Designing a minibinder for a CarD-like protein

The target is a CarD-like/TRCF RNAP-interacting domain-containing protein from Deinococcales, or possibly one domain of it.

Target sequence: MSEVSTLSLNIGDRVVYPSHGAGAIRGISDQEVLGKSQSYFELELFKGGMQVKVPVVHASRLGLRRVTPMELLPELLSNLALPDLDLPAAWTPRHRRELTILQEGDIEVITKLVGTLHRRAQGRTLAVTERAILDDAKRIVATEVSVSKQIEHNAAVAEIDLMLEQVLAPASV

Starting binder sequence: MSAGDKALEDLFKKIKKYIDDPNVSDEEIKKALNAFLEVLMSMAKEGKATREQWIEYAQLKQDFQKRRNQ

The two are predicted to dock like this:
Amino acid sequence: MSEVSTLSLNIGDRVVYPSHGAGAIRGISDQEVLGKSQSYFELELFKGGMQVKVPVVHASRLGLRRVTPMELLPELLSNLALPDLDLPAAWTPRHRRELTILQEGDIEVITKLVGTLHRRAQGRTLAVTERAILDDAKRIVATEVSVSKQIEHNAAVAEIDLMLEQVLAPASV
Amino acid sequence: MSAGDKALEDLFKKIKKYIDDPNVSDEEIKKALNAFLEVLMSMAKEGKATREQWIEYAQLKQDFQKRRNQ
């Protein structure tokens, strides 16, 4: 295999499919439809065991990706503590930016968002909708940790919360 | 000063020196940065890491990234 390739996943790889959740690659199959051969990743979701076929040629565009390897989790989680994202001060553009961050699915940026909003919450009460963004972002990061380390979701949440407590500075006005 | 605090202080000085030395490889700097992070994560699990120490880590990563972009 050359060093430059399209999204390359192997059987057994743990993956995230944003629209469906986390799972494992069970196989790669080819199917002929109307005389045209197409390859599919066969994904089994961890929650509920649902089987999903994802076209290989579209997988990257659909957001399918390998979960963060366990050895890289310390680097990922360091984003909770790194300098805050530069979010708009005004609510409407800030909310739009936060929703875009969640939709784009970049786990490093989502992790920075968790730290940013957590620290923001110490200095003021977050609006209900922004609290919901924080909770959702945190759930996404906890899922990444849980799947990567193969630990219970609540244990992953506890690791994140412990770290957030460490990196919390007293609120300043 | 805890043993962790001392280790981070020593690693910070070492990494700053390495980043400025063109004869030190990027791989050697990455190894030192990973060591810094490992100590910091271990301290964080025990509730002993400070915000200032995390800022130090962020500064080192930024300095290394600037070197790599040259």

Every structure and every effect on binding described here comes from a computer prediction, and none has been measured.

1. Q: The binder's A49 lies in a loop, where its backbone hydrogen-bonds to the target's Q166. What does A49I do?

A: It is predicted to impair binding, and the model cannot place the mutant reliably on the target. A bulky, branched side chain may crowd the loop or distort the backbone that meets Q166. The starting design remains the running best.

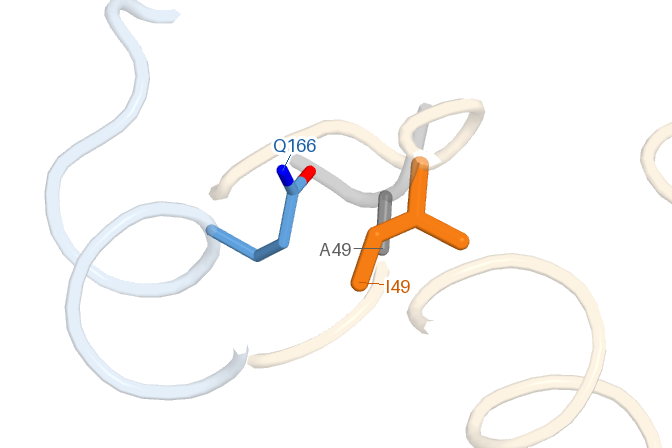
A49I is shown beside Q166, with the old side chain in gray, the new one in orange and the target in blue. Throughout, dashed lines are the polar contacts of just the one model drawn; only those that persist from model to model count as bonds in the text.

2. Q: L37, in the binder's second helix, rests against the target's P74 and E75. W54, in the third, covers the target's S78, A81, M163 and V167. How does L37Y+W54M fare?

A: This mutant underperforms in silico and is dropped. Its position on the target becomes uncertain. Tyrosine may be too large for the leucine's place, or methionine too slender to replace a broad ring, but the pair cannot tell us which.

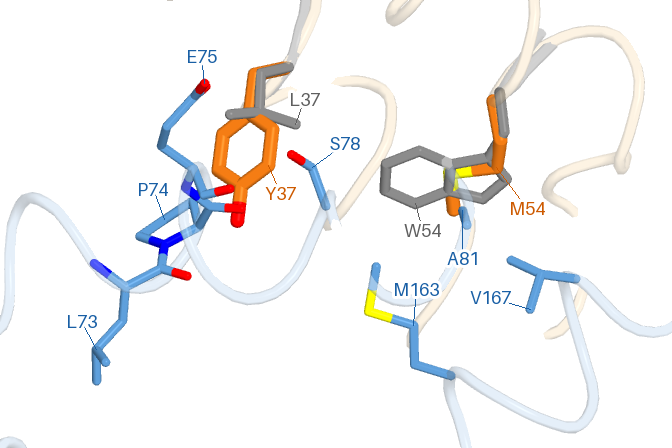
L37Y+W54M is laid onto the earlier design's pose, near target residues including P74, E75, S78, A81, M163 and V167.

3. Q: The binder's W54 lies across that same mostly nonpolar patch, and its K61 forms a salt bridge with the target's E75. What follows from W54Y+K61R, which keeps both a ring and a positive charge?

A: A predicted loss, so neither replacement is kept. No dependable binding mode emerges. Both mutants lacking W54 have lost ground, which suggests that the patch suits tryptophan's large surface, though each carries a second replacement.

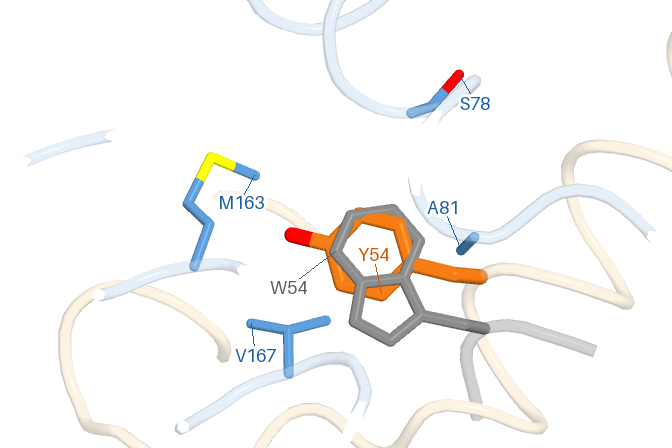
W54Y is shown with the target's S78, A81, M163 and V167.

4. Q: In the binder's second helix, M41 touches the target's P74, L77 and M163, while K45 only grazes its L162. What is the effect of M41Y+K45V?

A: The mutant is expected to be a much stronger binder and becomes the running best. Y41 still lies against P74 and L77, and now hydrogen-bonds to the target's K149 and E159. V45 also meets E159, and the binder's A44 settles against M163. Tyrosine plausibly suits a nonpolar site with a charged rim, offering a ring to one and a hydroxyl to the other, although valine's share of the gain is unknown.

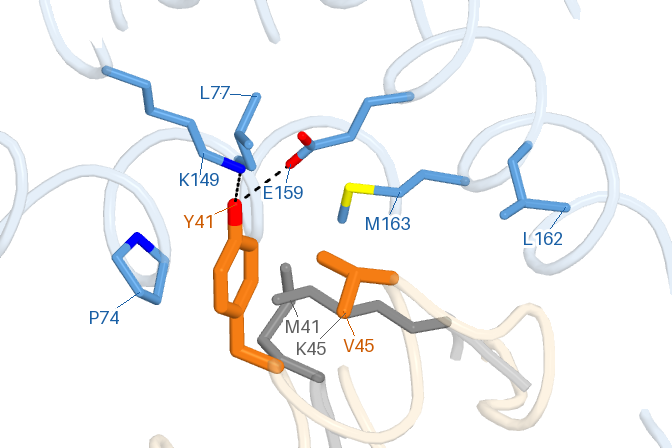
M41Y+K45V is shown with the target's P74, L77, K149, E159, L162 and M163.

5. Q: The binder's A49 bonds through its backbone to the target's Q166, and its E52 brushes the target's P170 and A171. What happens with A49G+E52R?

A: The mutant is less likely to bind, by the model, and is set aside. G49 makes only glancing contact with Q166 and V167, and R52 finds no lasting partner. The binder's A44 and K48 also lose their backbone bonds to Q166. Glycine may leave the loop too flexible to hold these bonds, though the charge reversal could contribute.

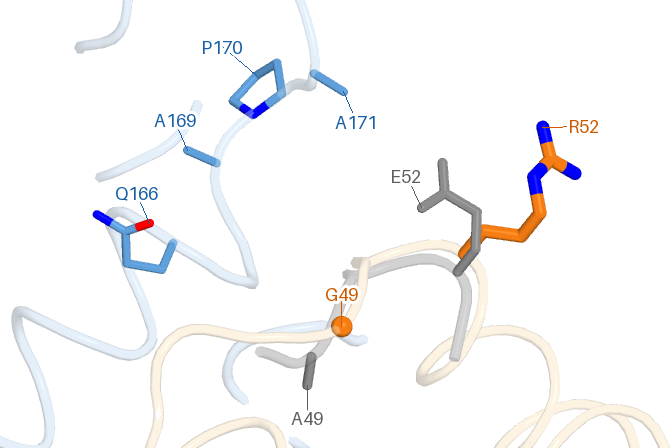
A49G+E52R is shown with the target's Q166, A169, P170 and A171.

6. Q: The binder's L37 sits against the target's P74 and E75. What comes of L37F alone?

A: A large predicted loss, and the running best stays as it is. The model no longer settles on a placement for the binder. Phenylalanine is hydrophobic too, so shape is the likelier problem: a rigid ring may not fit here, in line with the earlier tyrosine.

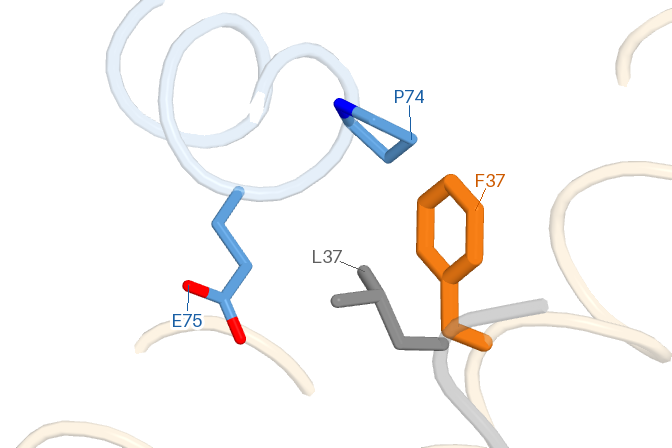
L37F is shown with the target's P74 and E75.

7. Q: The binder's R51, in the third helix, hydrogen-bonds to the backbone of the target's A81 and L82 and forms a salt bridge with D84. It also touches A81, V167 and the like-charged R119, and its backbone bonds to that of Q166. How does R51L compare?

A: It is predicted to impair binding severely and is discarded. L51 retains only the Q166 backbone bond and the contact with V167. Leucine removes a possible repulsion from R119, but arginine's reach and hydrogen bonds appear to be worth far more.

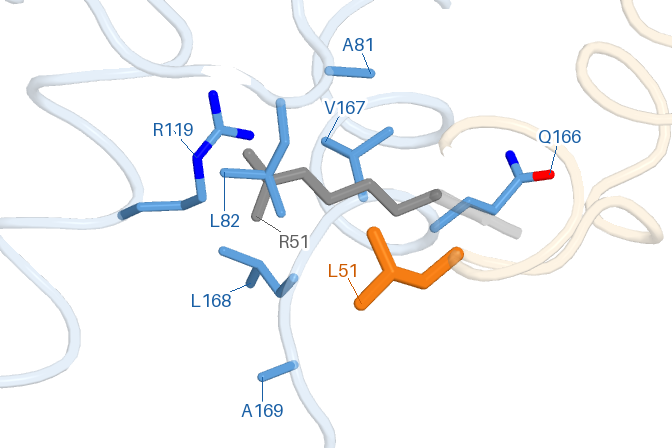
R51L is shown among target residues including A81, L82, R119, Q166 and V167.

8. Q: The binder's Y41 touches the target's P74 and L77 and bonds to K149 and E159, while its V45 lies against E159. What does Y41I+V45K do?

A: The mutant is expected to be a far weaker binder and is not kept. Its placement is unreliable. Lysine at 45 was compatible with a defined interface in the starting design, so suspicion falls on isoleucine, which is short, branched and unable to make tyrosine's side-chain hydrogen bonds.

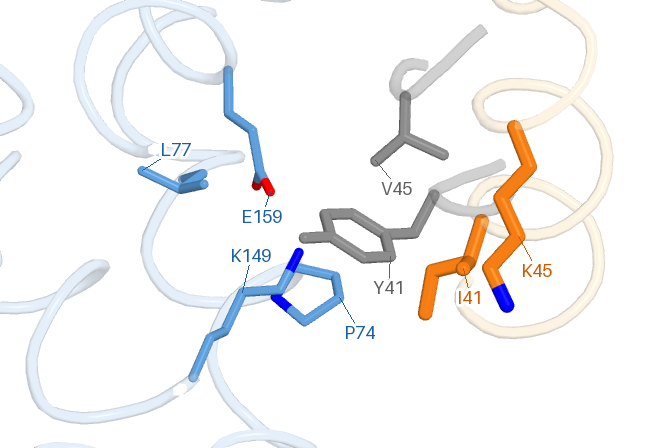
Y41I+V45K is shown with the target's P74, L77, K149 and E159.

9. Q: The binder's Y41 reaches past the target's P74 and L77 to bond with K149 and E159, and its K61 pairs with the target's E75. What is the result of Y41F+K61E?

A: It underperforms badly in silico, leaving the running best unchanged. The binder adopts a different pose, with F41 on S78, A81, M163 and V167, the patch associated with the binder's W54. E61 just skims the target's P74. Losing the hydroxyl, bringing a negative charge toward E75, or both could explain the shift.

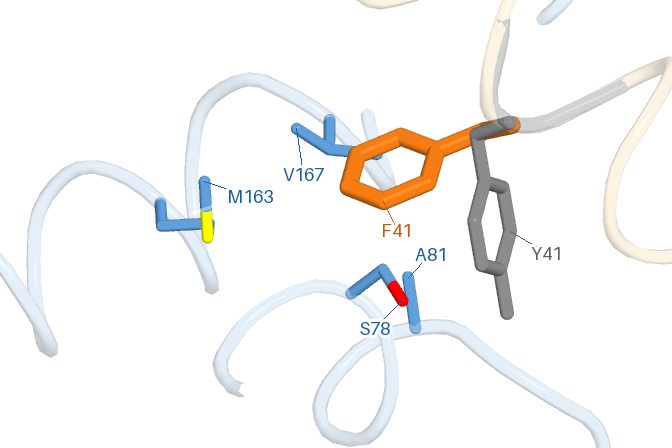
Y41F is shown with the target's S78, A81, M163 and V167, with the old binder laid onto the new pose.

10. Q: The binder's E52 lightly touches the target's P170 and A171, and its Y57 both leans on and hydrogen-bonds to the target's E75. How does E52Q+Y57N turn out?

A: Predicted binding is about the same, and the mutant is not adopted. Q52 has no persistent contact, and N57 only brushes the target's S78. The binder's R51 trades its bonds to the backbone of A81 and L82 for one to V167, while Y41 gains contact with M163 and W54 with V167. Neither original side chain seems essential, perhaps because neighbours compensate.

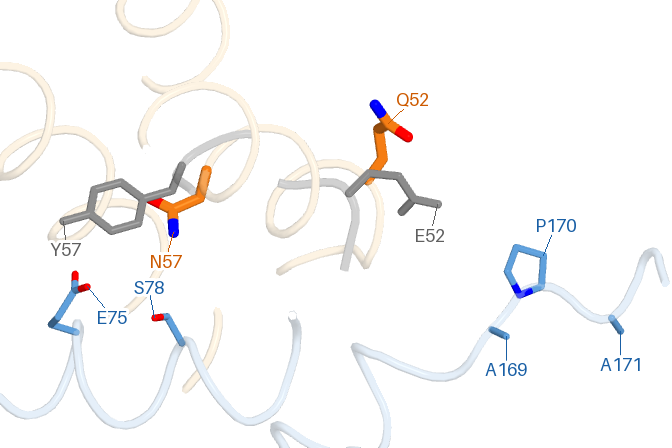
E52Q+Y57N is shown with the target's E75, S78, A169, P170 and A171.

11. Q: The binder's Y41 bonds to the target's K149 and E159, and its Y57 bonds to the target's E75. What about Y41F+Y57D?

A: By the model, this mutant is much less likely to bind, and it is dropped. F41 occupies the site formed by P74, L77 and M163 but makes neither hydrogen bond, and D57 scarcely reaches S78. Since the mutant with N57 held its ground, the missing hydroxyl at 41 is a plausible cause. Aspartate's charge near E75 could also be costly.

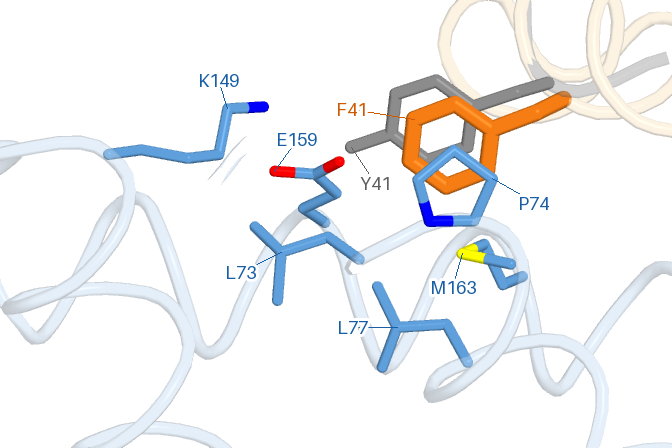
Y41F is shown with the target's L73, P74, L77, K149, E159 and M163.

12. Q: The binder's M1 has no regular contact with the target, while its A49 makes a backbone hydrogen bond to the target's Q166. What does M1Q+A49S bring?

A: A predicted gain, and this mutant becomes the running best. S49 keeps the backbone bond and adds a side-chain bond to Q166, although the binder's V45 loses touch with E159. Q1 likewise finds no partner. The contacts point to serine, small enough for the loop yet able to hydrogen-bond, but the replacements are not tested separately.

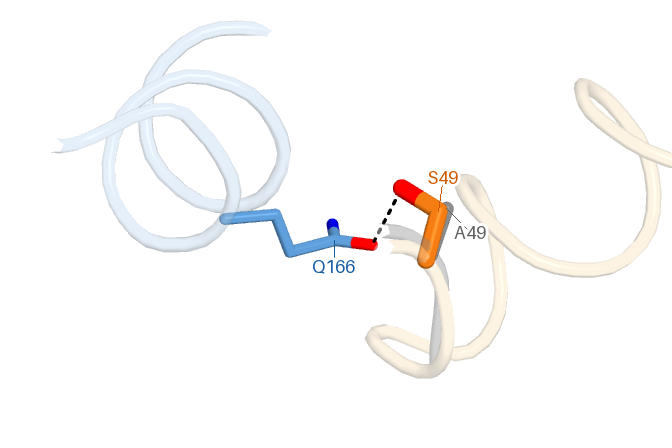
A49S is shown beside the target's Q166.

13. Q: I55, in the binder's third helix, lies against the target's L82 and P83. What is the effect of I55D?

A: It is predicted to improve binding and is carried forward as the running best. D55 hydrogen-bonds to both the backbone and side chain of the target's S172, near the end of the chain. The binder's Y41 gains contact with L77 and M163, and V45 returns to E159, while R51 gives up L82 and its salt bridge with D84. Anchoring the target's tail apparently outweighs the lost contacts.

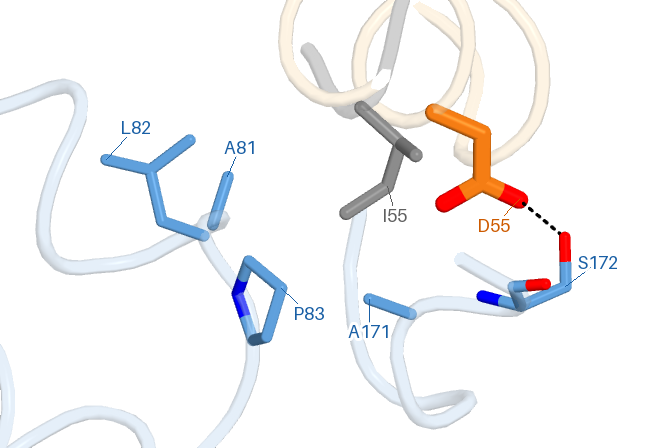
I55D is shown with the target's A81, L82, P83, A171 and S172.

14. Q: The binder's L37 contacts the target's P74 and E75, and its loop residue G47 grazes the target's L162 and Q166. How does L37I+G47D fare?

A: It is expected to be a much weaker binder and is set aside. The model finds no trustworthy arrangement for the pair. Isoleucine branches closer to the backbone than leucine and may fit poorly, or the loop may need a bend that glycine makes most easily.

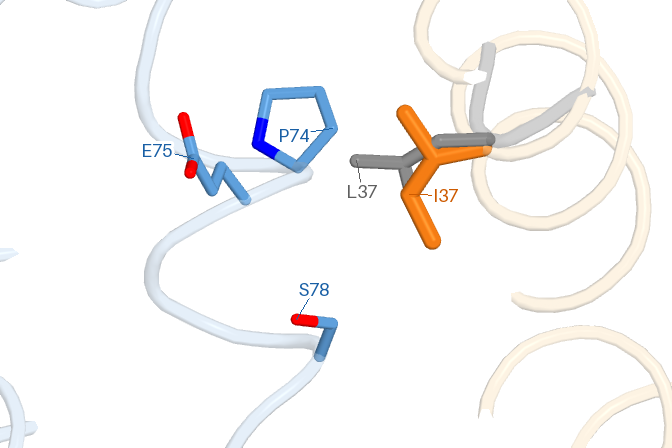
L37I+G47D is laid onto the earlier design's pose, with position 37 shown near the target's P74, E75 and S78.

15. Q: The binder's G47 sits at the edge of the target's L162 and Q166. Its R51 now bonds to the backbone of the target's A81, Q166 and A169, and runs along V167, A169, P170 and A171. What happens with G47T+R51L?

A: The predicted loss is large, and the mutant is not kept. Its binding mode is unresolved. R51L was already very costly alone in an earlier design, so it may be enough to explain this result, and threonine's own effect remains unknown.

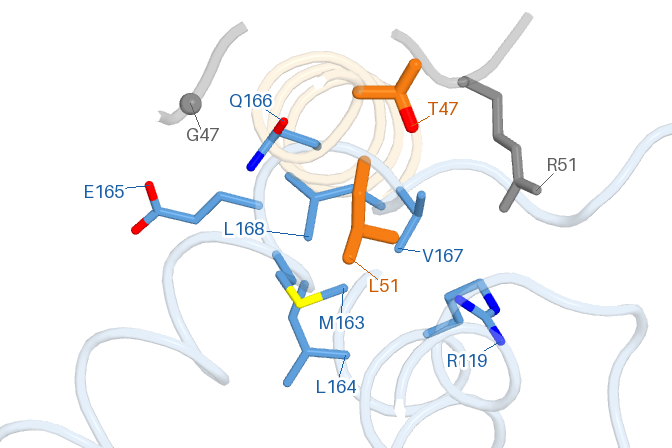
G47T+R51L is laid onto the earlier design's pose, near target residues including R119, M163, Q166 and V167.

The best design overall is mutant 13, which carries M1Q+M41Y+K45V+A49S+I55D. It is expected to be a far stronger binder than the starting design, and its interface is predicted with confidence.

Final binder sequence: QSAGDKALEDLFKKIKKYIDDPNVSDEEIKKALNAFLEVLYSMAVEGKSTREQWDEYAQLKQDFQKRRNQ

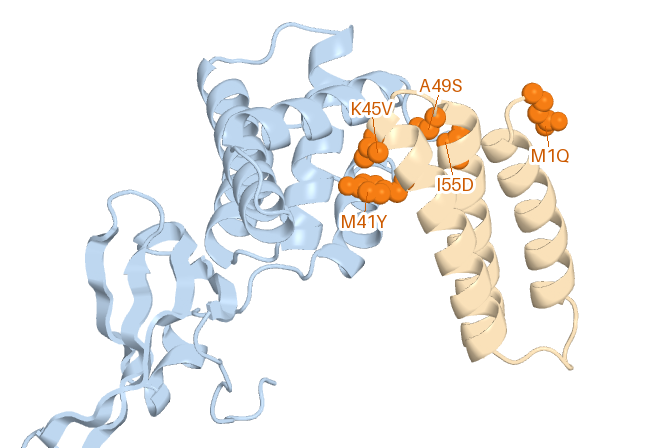
The whole final complex is shown with the target in pale blue, the binder in pale orange and the side chains that differ from the start as orange spheres.

What does this target want from a binder? The predictions favor closely fitting hydrophobic contacts bordered by hydrogen bonds. On the binder's second helix, that means leucine at 37 against the target's P74 and E75, and tyrosine at 41, with its ring on P74, L77 and M163 and its hydroxyl toward K149 and E159. Valine at 45 accompanies that tyrosine. In the loop, they favor a small polar residue at 49, where serine joins the backbones of the binder's A44 and K48 in holding the target's Q166.

On the binder's third helix, the predictions favor a long hydrogen-bond donor, arginine, at 51, a broad tryptophan at 54 over the target's S78, A81, M163 and V167, and aspartate at 55 for the target's S172. Binder positions 52 and 57 appear to tolerate neutral polar side chains.

The clearest things to avoid, each a predicted loss by itself, are phenylalanine at 37, isoleucine at 49 and leucine at 51. With less certainty, because the replacements came in pairs, the predictions also argue against removing the hydroxyl at 41, replacing G47, putting glycine at 49, shrinking W54, or placing acidic residues at 57 or 61 near the target's E75.